Reading mutations in a minibinder against a Leptospira globin

The target is a Leptospira globin of the protozoan/cyanobacterial family: MSEHSIHIPPSGPPAPDPRLRTLFLKLGEEKLRSLVADFYRKIPSSPIAWMFPENLEHSIQKSADFLIQVVGGPPYYVERYGAPRMRARHLPFPIDEKSRRAWLSCYREAIQDWEVDQESKDIIWEFLQGFSAWMVNTA

The starting binder is a helical miniprotein of 63 residues: MSRLERVIEALEKLEDIYFKWFFNGGSVSRSVVEESLRRILDEYPLEDVIVLVEQFEKAFENR

The predicted pose of the binder on its target:
Amino acid sequence: MSEHSIHIPPSGPPAPDPRLRTLFLKLGEEKLRSLVADFYRKIPSSPIAWMFPENLEHSIQKSADFLIQVVGGPPYYVERYGAPRMRARHLPFPIDEKSRRAWLSCYREAIQDWEVDQESKDIIWEFLQGFSAWMVNTA
Amino acid sequence: MSRLERVIEALEKLEDIYFKWFFNGGSVSRSVVEESLRRILDEYPLEDVIVLVEQFEKAFENR
Repeated sequence: MSEHSIHIPPSGPPAPDPRLRTLFLKLGEEKLRSLVADFYRKIPSSPIAWMFPENLEHSIQKSADFLIQVVGGPPYYVERYGAPRMRARHLPFPIDEKSRRAWLSCYREAIQDWEVDQESKDIIWEFLQGFSAWMVNTA
Repeated sequence: MSRLERVIEALEKLEDIYFKWFFNGGSVSRSVVEESLRRILDEYPLEDVIVLVEQFEKAFENR
């Protein structure tokens, strides 16, 4: 093999979590979109800003549509963008553990300020940790 | 088609199966998922694809 092997994390992608799928009904669309918007406000001053487009409006909408669908909400993501291609789309960008930690740090800050109950925060945080670990493509 | 391009194509098909399963709360039958994974391995008999299928299988089994 002369080509770079794709780095494949030792854990698989996250399984559906029944607690996760209940969050849309509990929290509603507005709170979920607000969290994602807050996360993206952290990105320009983060070490991973170079990985994102200068105008983040499309990224915010697309990421929020994905999270909404993940937590049991309407299928906005698949209706607007088709099947998710998360690892495939990210292969051109080296995503290592350092990048993952920076990404998680931005979400942690947004979650700290998020005005919802701690159980909802913990459930979302657990998903983000597992999902981002699966996105790592560089050792 | 290059080896890497074939791996990416297989990954796209694997992600299609996974997200359909994930967004339906894991309700698609295990036998349907297993058959779909087998068809992908038949089409893409590559080391990287074998490893990818193994990792996706962990998600299907962790329910």

The site includes the target's proline-rich N-terminal stretch, a nonpolar patch around Phe66 and Val70, and the segment from Pro84 to Ala88, where a loop enters a helix. Binder helix 1 spans all three, while helix 3 lies against the N-terminal stretch and target Trp134.

Every effect reported here comes from a computed assessment of a predicted structure, with nothing measured. Each mutant is compared with the parent sequence, meaning the best design so far.

What do F19W in helix 1 and D48E in helix 3 do? Together they are predicted to improve binding, and both enter the parent sequence. Binder Trp19 keeps target Phe66 and Pro84 and trades Met86 for Phe131, suggesting that the larger ring fills this nonpolar patch better. Binder Glu48 only grazes the target's N-terminus, while Gln55 gains contact with target Gly12. Neither mutation is tested alone.

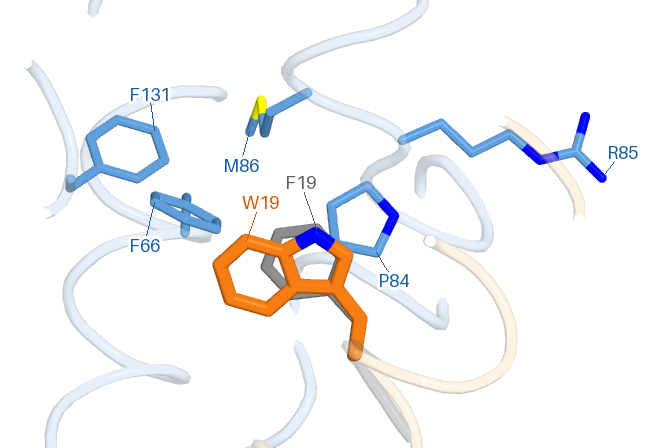
F19W is shown with the old side chain gray, the new one orange, and target residues including Phe66, Pro84 and Phe131 blue. Throughout, dashed lines are the polar contacts of just the one model drawn; the text follows the consensus of the predictions, so the two can differ.

How does helix 1 respond to I8M, L11E and Y18R? This mutant is predicted to impair binding severely, and it cannot be placed reliably on the target. In the parent sequence, Ile8 touches target Leu91, Leu11 meets target Arg87 and Ala88, and Tyr18 lies on target Pro13 and Pro14, hydrogen bonding to the latter's backbone. Putting charges at two packing positions may be the problem.

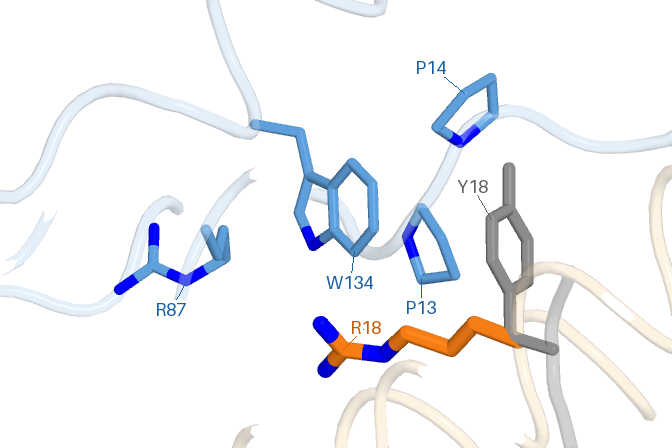
Y18R is shown with target Pro13, Pro14, Arg87 and Trp134.

What follows from E12Y, G26Y and Q55Y? The three tyrosines are predicted to impair binding greatly, leaving no trustworthy model of the complex. They replace binder Glu12, which forms a salt bridge with target Arg85, the binder's loop residue Gly26, and binder Gln55, which bonds to the target's Gly12 backbone and touches Trp134. Lost charge or added bulk could be responsible.

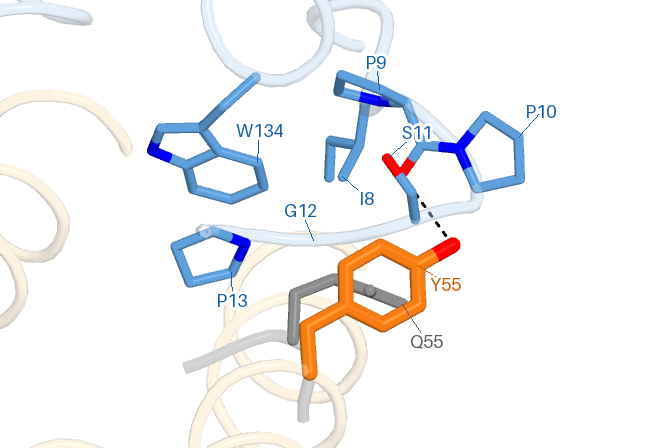
Q55Y appears beside target Ile8 through Pro13 and Trp134.

How do E12K and F22D fare in helix 1? A large impairment of binding is predicted, with the binder's placement uncertain. Binder Lys12 would face the like charge of target Arg85. Binder Asp22 would put a carboxylate where a ring covers target Ala15, Pro16, Val70 and Phe127, probably a poor match for that nonpolar surface.

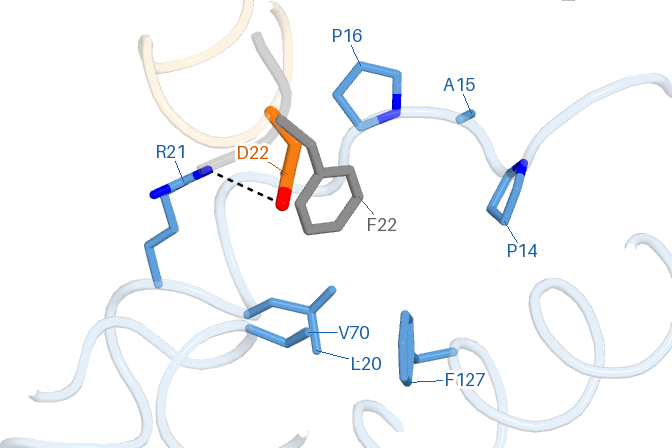
F22D is drawn among target Ala15, Pro16, Val70 and Phe127.

What happens when E12Y joins E15D? The pair is predicted to impair binding. Binder Tyr12 rests against target Arg85 and Ala88 but forms no salt bridge. Binder Glu15 hydrogen bonds to the backbone of target Met86, Arg87 and Ala88, whereas the shorter Asp15 reaches only the last two here. Exposed amides at the start of a helix suit a carboxylate, so reach may matter along with the lost charge.

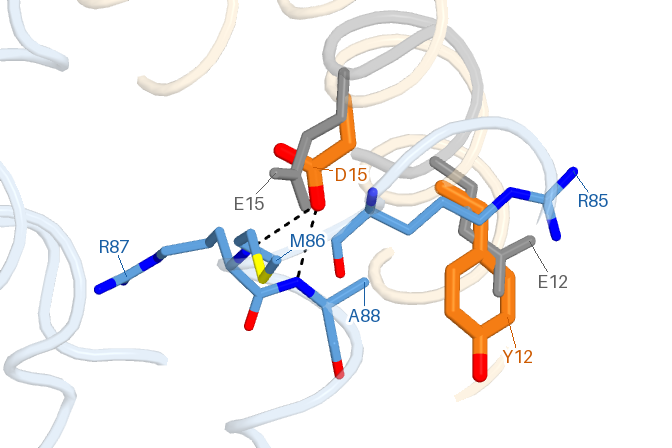
E15D and E12Y are shown with target Arg85 through Ala88.

What is the effect of E48D, Q55H and A59S, all in helix 3? They are predicted to impair binding sharply, and no dependable bound arrangement emerges. Binder Glu48 and Ala59 only brush the target, while Gln55 holds the backbone bond to target Gly12. These contacts do not explain so large a loss or identify its source.

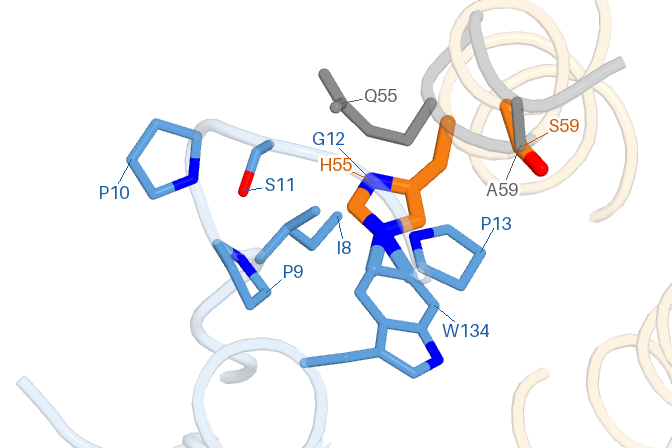
Q55H and A59S appear with target Gly12, Pro13 and Trp134.

How does a mutant with G26L and Q55Y compare? Binding is predicted to be impaired. Binder Gly26 skims target Pro16, and its leucine replacement finds no consistent partner. Binder Tyr55 lies against target Ile8, Pro10 and Gly12, giving up the backbone bond and the contact with target Trp134. The new packing may not repay those losses, though the loop could also miss glycine's flexibility.

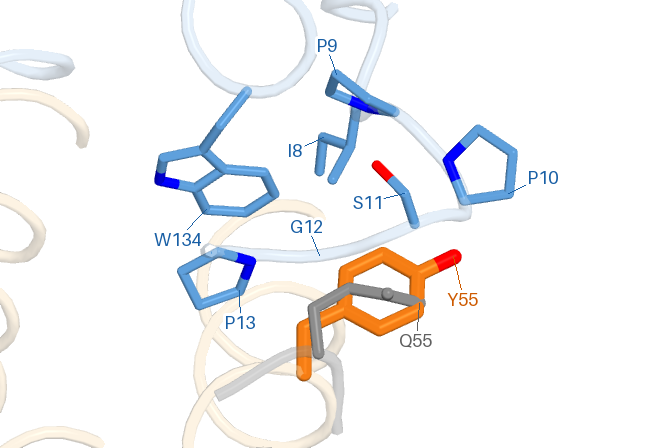
Q55Y is drawn with target Ile8, Pro10, Gly12 and Trp134.

What comes of E15D, E48D, V51L and Q55F? This combination is predicted to impair binding heavily, with no clear position for the binder. It shortens two acids, enlarges binder Val51 beside target Ile8, and removes the amide that bonds to target Gly12. Disturbing the backbone bonds made by both helices is a plausible cause.

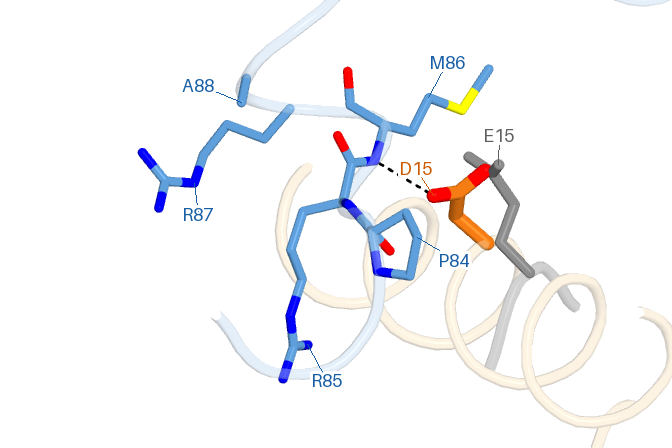
E15D is shown against target Pro84 through Ala88.

Where do I8W, W19I and V51W lead? They are predicted to impair binding greatly, and the complex is too uncertain to supply new contacts. Tryptophans may crowd the places where binder Ile8 meets target Leu91 and binder Val51 meets target Ile8. Meanwhile, binder position 19 loses the broad ring that lies against target Phe66, Pro84 and Phe131.

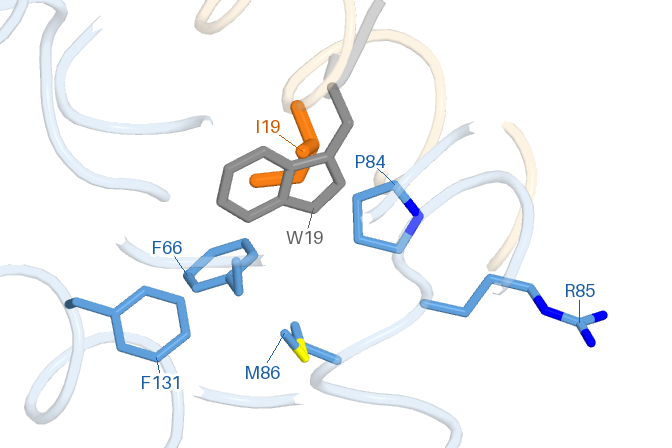
W19I appears with target Phe66, Pro84 and Phe131.

What about E15W, F23L and L52M? Severe impairment of binding is predicted, without a reliable bound structure. Tryptophan cannot accept the backbone hydrogen bonds that binder Glu15 does, and leucine offers less surface than binder Phe23, which touches target Phe66, Gln69, Val70, Val78 and Pro84. Either could matter, as could replacing binder Leu52 beside target Ile8.

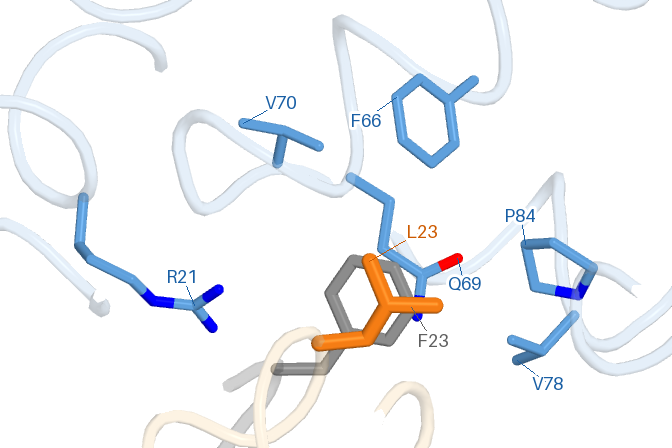
F23L is drawn among target Arg21, Phe66, Gln69, Val70, Val78 and Pro84.

How do L4V, F23L, E48L and L52F perform together? The mutant is predicted to impair binding markedly, and its placement is unresolved. Besides losing the Phe23 ring, the binder changes three side chains facing the target's N-terminus around Ile6 and Ile8. All four replacements are nonpolar, which suggests that hydrophobicity without a matching shape is insufficient.

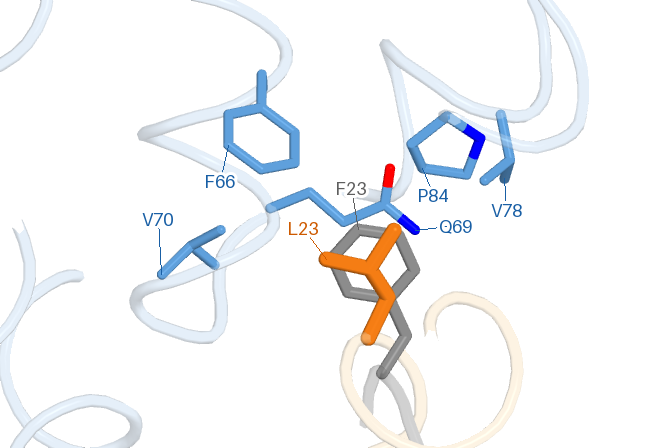
F23L is shown with target Phe66, Gln69, Val70, Val78 and Pro84.

What results from Y18F, F23L and Q55F? These mutations are predicted to impair binding. Binder Phe18 still covers target Pro13 and Pro14 but lacks the hydroxyl for the backbone bond. Binder Leu23 loses target Phe66 and Val78. Binder Phe55, like tyrosine before it, gains target Ile8 and Pro10 at the expense of Trp134 and the Gly12 bond. Any of these losses may contribute.

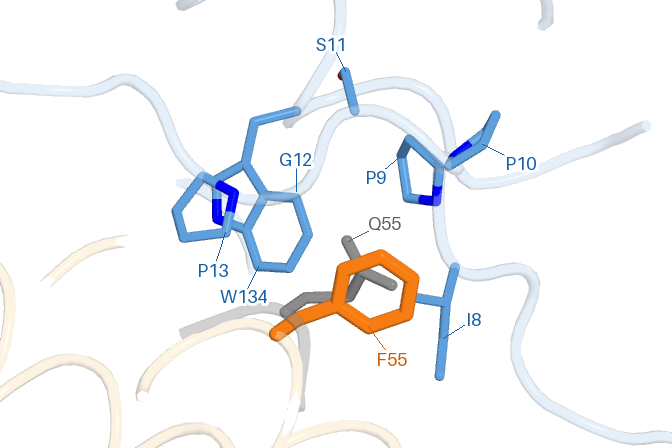
Q55F appears beside target Ile8, Pro10, Gly12 and Trp134.

How do V7I, Q55H and F56Y affect the design? They are predicted to improve binding, and this mutant becomes the parent sequence. Binder His55 moves the backbone bond from target Gly12 to Pro9 while touching Pro10, Gly12 and Trp134. Binder Tyr56 retains packing against target Pro13 and Trp134 and adds a hydrogen bond to the latter. Binder Ile7 touches target Ile6 more lightly than valine does, while binder Glu48 settles against it.

Rings that also hydrogen bond seem to suit this surface. However, Q55H also belongs to an earlier, much poorer mutant, so the accompanying mutations evidently matter.

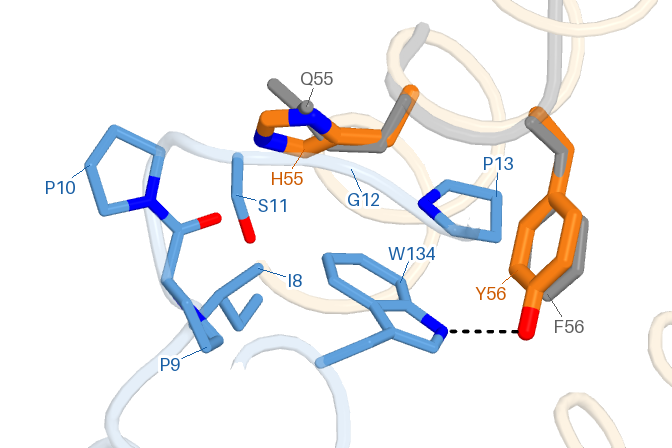
Q55H and F56Y are shown with target Pro9, Pro10, Gly12, Pro13 and Trp134.

What do F22R, E48D and A59T bring? Together they are predicted to impair binding. Binder Arg22 bonds to the target's Pro14 and Ala15 backbone but gives up packing against Ala15, Pro16, Val70 and Phe127, and binder Trp21 loses target Ala15. Binder Asp48, Thr59 and Arg3 add backbone bonds to target Ile6, Pro13 and His4, respectively. The extra hydrogen bonds apparently fail to offset the lost nonpolar contact.

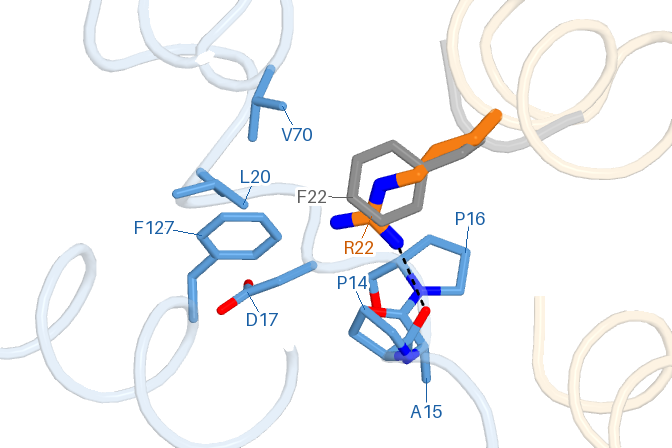
F22R is drawn with target Pro14, Ala15, Pro16, Val70 and Phe127.

What happens with W21K, H55L, Y56M and R63M? Binding is predicted to be greatly impaired, and no credible complex results. The binder loses its Trp21 ring beside target Ala15 and Pro16, plus the two rings that bond to target Pro9 and Trp134. These losses probably outweigh that of binder Arg63, which has no regular target partner.

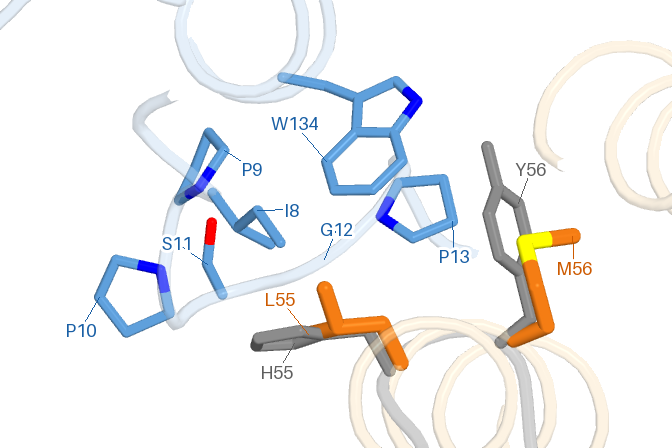
H55L and Y56M appear with target Pro9, Pro10, Pro13 and Trp134.

How does the combination L11I, F22Y, V28S and A59V fare? It is predicted to improve binding, and all four mutations pass into the parent sequence. Binder Val59 keeps target Pro13 and adds Ala15, Ile11 preserves packing with target Arg87 and Ala88, and the binder's loop position 28 remains without a steady partner.

Yet binder Tyr22 keeps only target Ala15 and Pro16, while binder Ile8 and Trp21 lose target Pro92 and Ala15, respectively. Valine's extra bulk may help, but the contacts do not fully explain the gain.

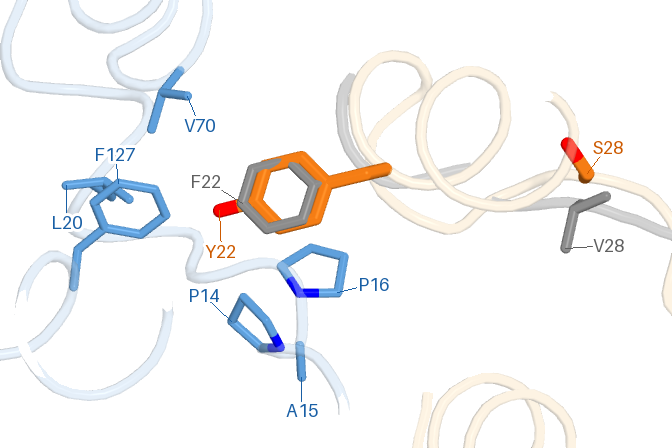
F22Y and V28S are shown with target Ala15, Pro16, Val70 and Phe127.

What do L4V, E15D, D16E and Y18T do to helix 1? They are predicted to impair binding severely. Binder Asp15 keeps the backbone bonds to target Met86, Arg87 and Ala88 this time, so short reach is not a general explanation. Binder Glu16 touches target Ala83 instead of pairing with Arg85, and binder Thr18 loses the bond to target Pro14.

Binder Val4, Trp19 and Tyr22 find new contacts, but its Ile8, Leu52 and His55 lose target Leu91, Trp134 and Gly12, respectively, suggesting a shift across the interface.

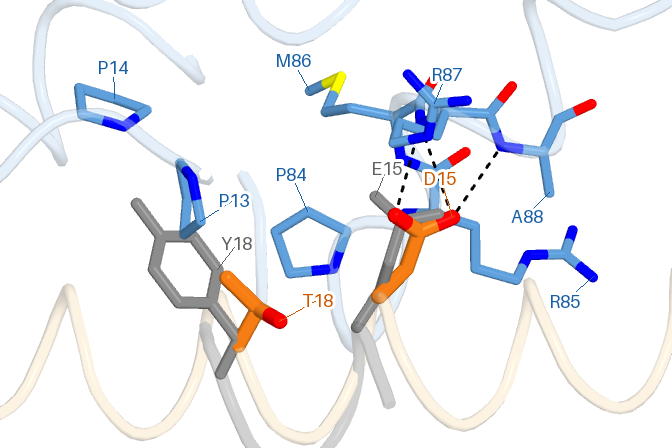
E15D and Y18T are drawn with target Pro13, Pro14 and Pro84 through Ala88.

The best design overall carries V7I, L11I, F19W, F22Y, V28S, D48E, Q55H, F56Y and A59V. It has a confidently modelled interface and is predicted to bind far better than the start: MSRLERIIEAIEKLEDIYWKWYFNGGSSSRSVVEESLRRILDEYPLEEVIVLVEHYEKVFENR

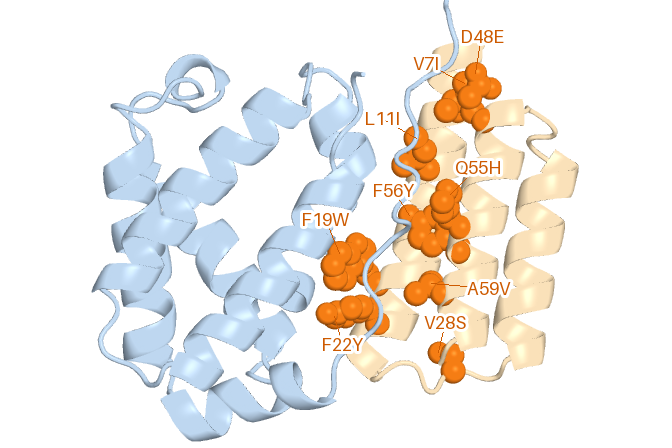
The final complex shows the target in pale blue, the binder in pale orange, and side chains that differ from the start as orange spheres.

On binder helix 1, the predictions favor an acidic group of residues followed by an aromatic one. Binder Glu12 and Asp16 pair with target Arg85, and binder Glu15 accepts hydrogen bonds from the target's Met86 to Ala88 backbone. The binder's Tyr18, Trp21 and a ring at 22 cover target Pro13 to Pro16, while its Trp19 and Phe23 occupy the patch around target Phe66, Val70 and Pro84. Medium-sized aliphatic residues fit binder positions 7, 8 and 11.

On helix 3, they favor His55 and Tyr56 together, combining packing with hydrogen bonds to target Pro9 and Trp134, and modest nonpolar side chains at 51, 52 and 59. Because the mutations come in groups, these individual preferences remain inferences. The predictions argue against breaking the salt bridges, replacing interface rings with charged or smaller side chains, crowding positions 8 and 51, and placing phenylalanine or tyrosine at 55.